Substitutions in a nanobody against an MPN domain-containing protein

The target was an MPN domain-containing protein from Euryarchaeota, possibly a single domain of it: MKRVTAIARKTLRMILEASRDMYPREFGAILRAEEGTITELILVPGTVSGKRHAIFQLHTLPADFSVVGTVHSHPSGVYEPSDEDRALFNKFGGIHLITGYPYTEDSWAAWTNKGERTSLKVVT

The starting nanobody was: EVQLLESGGGEVQPGGSLRLSCAASGFTYPVLYMSWYRQAPGKQREWVSVIFRKGLIIYAESVKGRFTISRDNAKNTLYLQMSSLRAEDTAVYYCARAYDLGDNSYFESWGQGTLVTVKP

Every complex described here was modeled, so the binding outcomes are predictions rather than measurements.

The first variant combined K54R in CDR2 with Y106W in CDR3 (numbering is sequential along each chain), and its predicted affinity was higher than that of the starting design. Arg54 kept the lysine's packing and main-chain hydrogen bond with target Asp21, and its side chain added hydrogen bonds to the backbone of Arg20 and Asp21. Tyr106 had only grazed target Gly46 and Ser49, whereas the larger tryptophan ring lay against Arg25 and Ser49. Either gain could explain the result, and both substitutions were carried forward in the current lead.

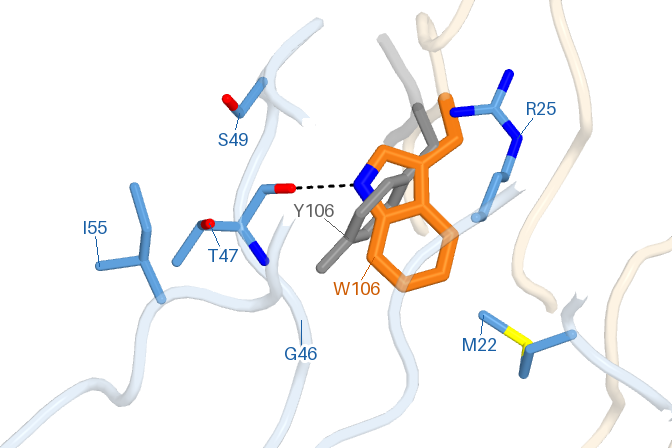
Y106W, with the old side chain in gray, the new one in orange, and target residues including Arg25, Gly46 and Ser49 in blue. Throughout, dashed lines are the polar contacts of just the one model drawn; the description keeps to bonds found in a majority of the models.

D100I with S105K, both in CDR3, left predicted affinity about the same, and the current lead stayed. Ile100 replaced a salt bridge to target Arg25 with packing, while Lys105 lost the serine's main-chain hydrogen bond to that arginine. Binder Gly102 gained such a bond, but Arg53 and Arg54 lost hydrogen bonds at target Arg20 and Asp21. The salt bridge seemed replaceable.

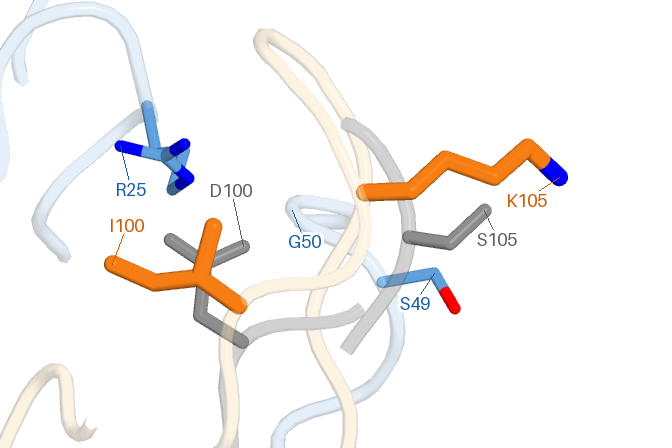
D100I and S105K beside target Arg25, Ser49 and Gly50.

The variant carrying D100K and N104G was predicted to bind far worse. Both original residues had engaged target Arg25, Asp100 by its salt bridge and Asn104 through its backbone. No reliable complex emerged to explain the drop, though the pair may have changed the shape or flexibility of CDR3.

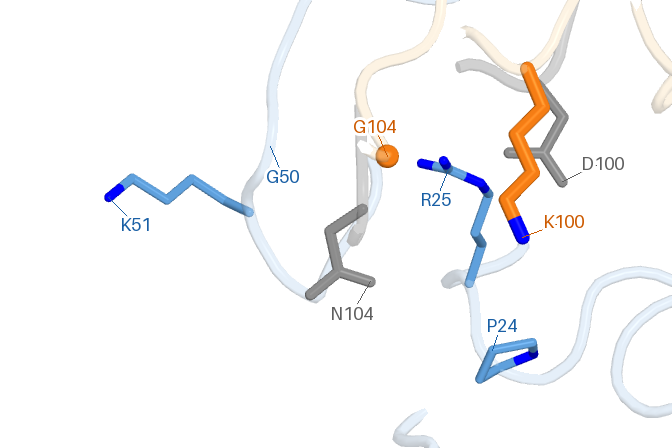
D100K and N104G laid onto the earlier design's pose, near target Pro24, Arg25 and Lys51.

Pairing F52H with N104T lowered predicted affinity sharply, and the nanobody could not be placed with confidence. Phe52 of CDR2 had sat among target Ala18, Asp21, Met22 and Phe27, a largely nonpolar patch that probably suits a smaller, more polar histidine poorly. The threonine may also have disturbed the backbone bond from position 104 to target Arg25.

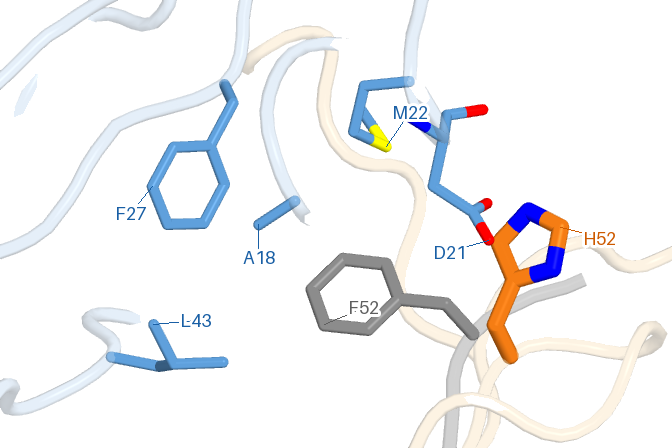
F52H laid onto the earlier design's pose, among target Ala18, Asp21, Met22 and Phe27.

Next came I58E and the reversion W106Y, with much lower predicted affinity. Ile58 of CDR2 had rested on target Met14, a hydrophobic partner ill suited to a carboxylate, and tyrosine offered less surface than tryptophan to target Arg25 and Ser49. With no dependable model of this complex, the new contacts were unknown.

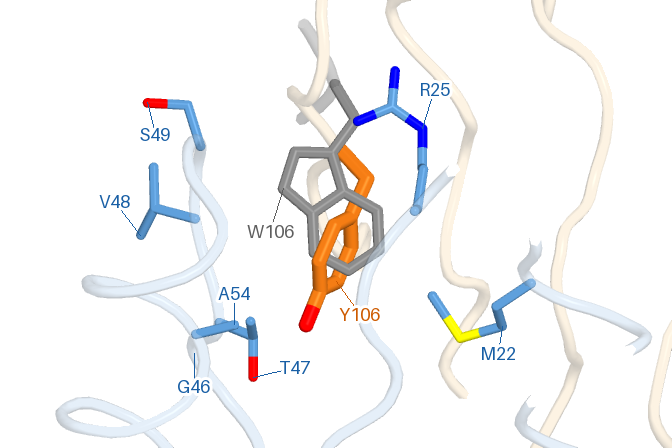
W106Y with target Arg25, Gly46, Val48 and Ser49.

R54K together with I58L was also predicted to bind much worse than the current lead. Lys54 stayed against target Asp21 but lacked the arginine's hydrogen bonds to the backbone of Arg20 and Asp21. Leu58 still touched target Met14, while binder Tyr33 lost contact with target Met22. These conservative substitutions may have combined a loss of hydrogen bonding with a subtle change in fit.

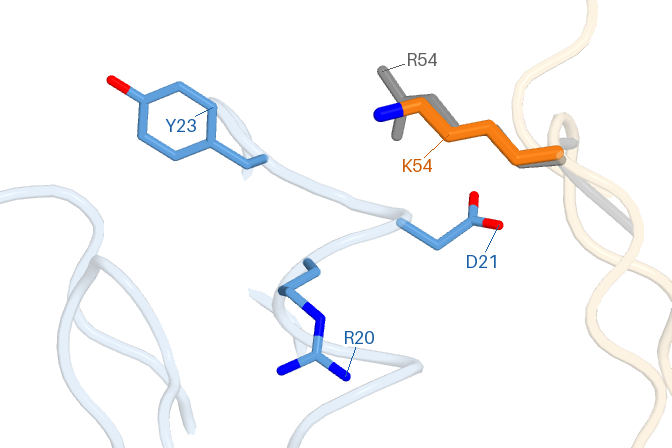
R54K next to target Arg20, Asp21 and Tyr23.

With P30E in CDR1 and F107T in CDR3, predicted affinity rose, and this variant became the current lead. Neither position made a persistent target contact before or after, so direct contacts did not explain the gain. An effect on loop shape was possible.

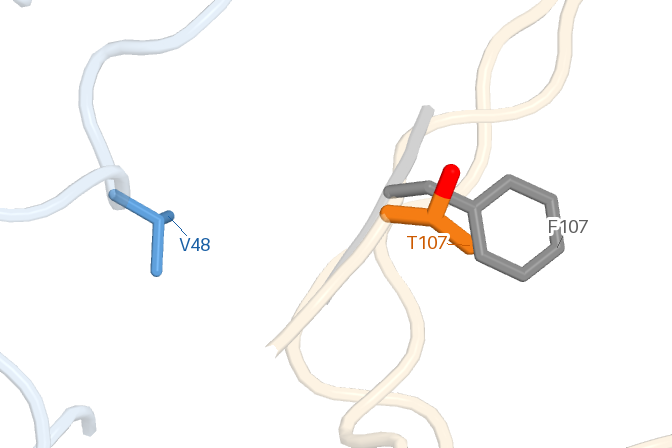
F107T shown with target Val48.

R53L and N104H gave a far lower predicted affinity. Both positions kept their main-chain hydrogen bonds, Leu53 to target Asp21 and His104 to Arg25. Elsewhere, binder Glu61 came close to the like-charged target Glu40, and Trp106 gave up target Ser49 for Arg25. Those shifts suggested a slightly different seating but did not clearly account for so large a drop.

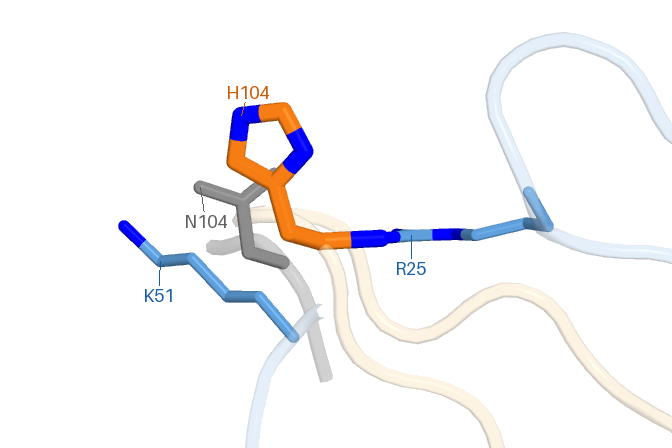
N104H near target Arg25 and Lys51.

A variant with L32F and L56I was predicted to bind far worse, and its binding mode remained uncertain. Leu32 of CDR1 had leaned on target Arg25, and Leu56 of CDR2 on Glu17 and Ala18 in a target helix. A bulky ring at 32 or branching close to the backbone at 56 might have spoiled the fit, but the two could not be separated.

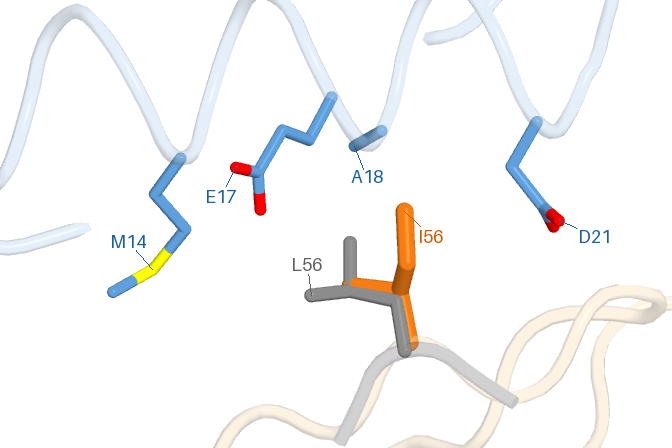
L56I alongside target Met14, Glu17, Ala18 and Asp21.

When R54K was paired with W106Q, predicted affinity was lower. Lysine again lost the hydrogen bond to the backbone of target Arg20. In the current lead Trp106 covered target Gly46, Val48 and Ser49, whereas glutamine only brushed Arg25. Both the guanidinium and the broad aromatic face plausibly mattered. This drop was milder than with R54K and I58L, hinting that Leu58 had carried its own cost, although the backgrounds differed.

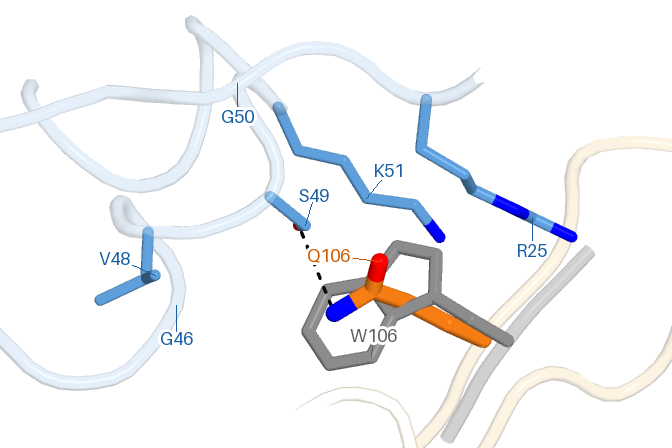
W106Q with target Arg25, Gly46, Val48 and Ser49.

Y33W plus R53K brought a large fall in predicted affinity. Tyr33 of CDR1 had packed against target Met22, but the tryptophan contacted Val48 instead. Lys53 preserved the main-chain bond to target Asp21. Leaving Met22 may have been costly, though both variants that had replaced Arg53 fared badly, so its side chain might have mattered too.

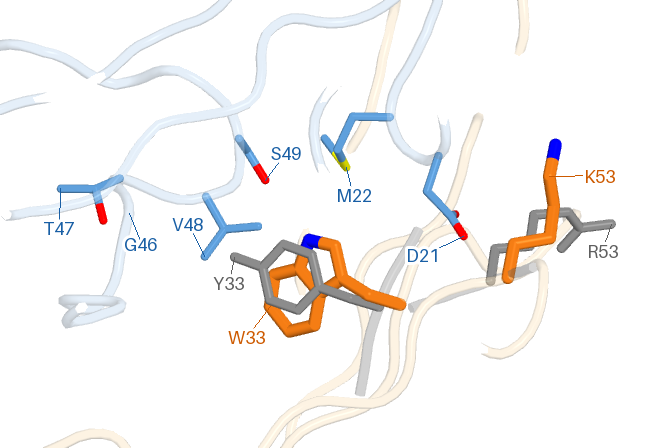
Y33W and R53K with target Asp21, Met22 and Val48.

The combination of L56D and W106Q was predicted to bind much worse. In place of leucine's packing on the helix, Asp56 put a negative charge beside target Glu17 and Asp21. Repulsion probably loosened CDR2, since Arg53 and Arg54 lost their main-chain bonds to target Asp21 and Ile58 left target Met14. Gln106 also surrendered the tryptophan's packing and made only glancing contact with target Met22.

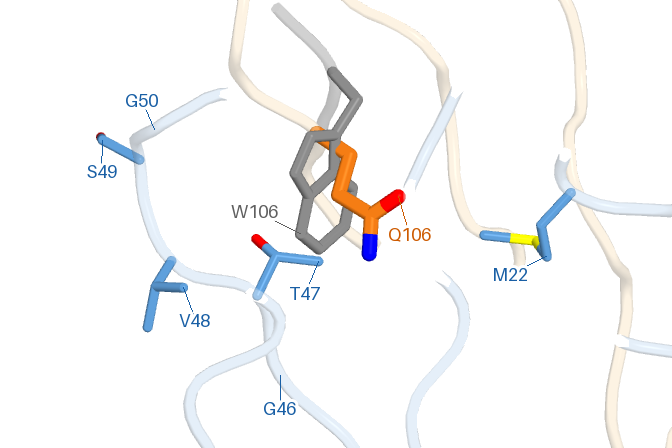
W106Q with target Met22, Gly46, Val48 and Ser49.

Two CDR2 substitutions, F52V and G55Y, left predicted affinity far lower, with no trustworthy placement of the nanobody. Valine was probably too small to fill the space Phe52 had occupied among target Ala18, Asp21, Met22 and Phe27. Gly55 had only skimmed target Asp21, and a tyrosine there could have crowded the helix or strained the loop.

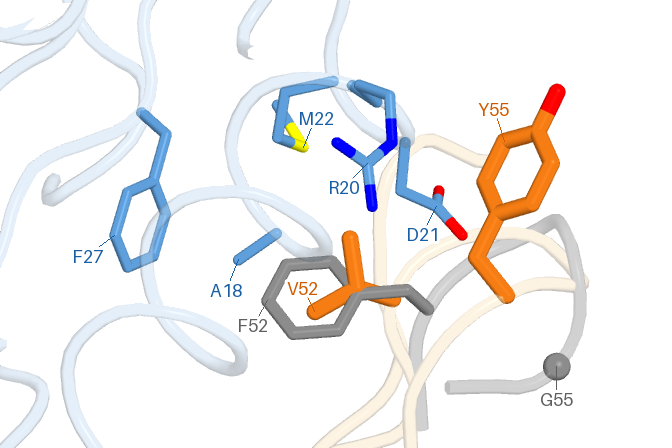
F52V and G55Y laid onto the earlier design's pose, with target Ala18, Asp21, Met22 and Phe27.

For L56F with D100S, predicted affinity was lower. Phe56 kept the contacts with target Glu17 and Ala18, reached Met14 and added a main-chain bond to Asp21. Ser100 exchanged the salt bridge to target Arg25 for a hydrogen bond. Meanwhile binder Glu61 and Ser105 lost their main-chain bonds to target Glu40 and Arg25, respectively, so losses elsewhere may have outweighed the local gains.

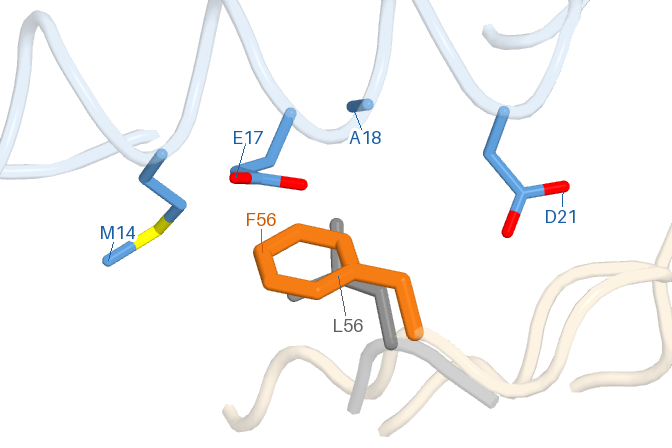
L56F beside target Met14, Glu17, Ala18 and Asp21.

The variant with Y99G and D100K in CDR3 was predicted to bind better and became the current lead. Position 99 had no lasting target contact either way, and Lys100 gave up the salt bridge to target Arg25 without finding a new partner. Binder Arg53, Arg54 and Asn104 lost main-chain hydrogen bonds, but Ala98, Trp106 and Glu108 gained packing against target Val48, Arg25 and Pro45, respectively. The loop may have settled into a closer fit. D100K had fared far worse alongside N104G, which suggested that the earlier drop came from Gly104 or from the surrounding sequence.

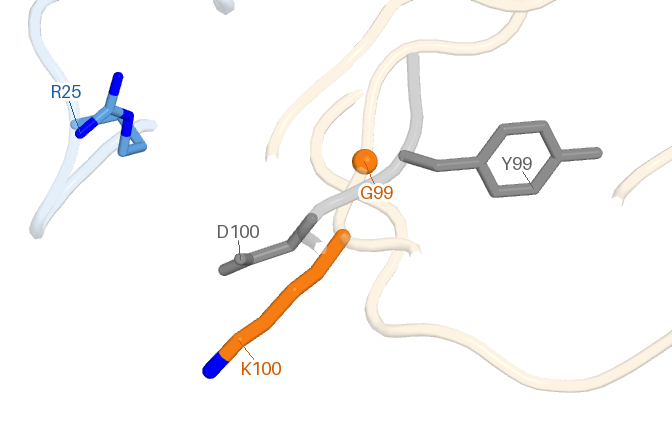
Y99G and D100K with target Arg25.

That variant was the best overall, predicted to bind far better than the starting design in a confidently modeled complex. It carried P30E, K54R, Y99G, D100K, Y106W and F107T.

Its sequence was: EVQLLESGGGEVQPGGSLRLSCAASGFTYEVLYMSWYRQAPGKQREWVSVIFRRGLIIYAESVKGRFTISRDNAKNTLYLQMSSLRAEDTAVYYCARAGKLGDNSWTESWGQGTLVTVKP

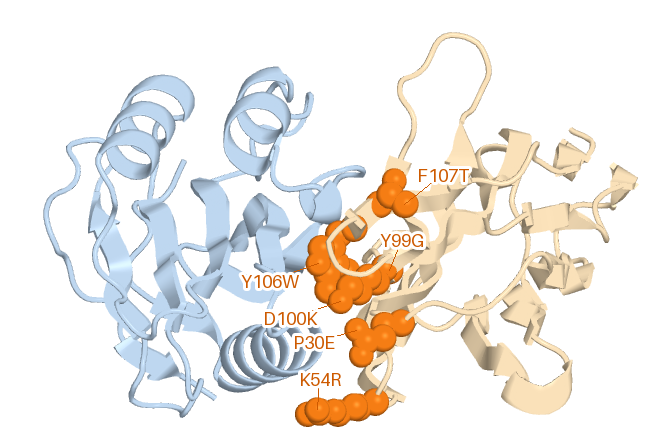
The final complex, with the target in pale blue, the nanobody in pale orange and the side chains that differ from the start as orange spheres.

Substitutions always came in pairs, so preferences at single positions remained inferences. The predictions favored a hydrophobic CDR2 against the target helix, with Phe52 on target Ala18, Met22 and nearby Phe27, Leu56 on Glu17 and Ala18, and Ile58 on Met14. They favored arginines at binder positions 53 and 54 beside target Asp21, Leu32 and Tyr33 against target Met22, and a broad aromatic Trp106 on target Arg25 and Val48. Binder Tyr37, Trp47, Val50, Glu108 and Trp110 covered the target stretch from Ile42 to Gly46 and were never varied. The salt bridge from position 100 appeared dispensable, and smaller residues at 99 and 107 accompanied predicted gains. The predictions argued against acidic residues at 56 or 58, smaller side chains at 52, glutamine at 106 and the replacements tried for Asn104, and they called for caution with even conservative swaps in CDR2.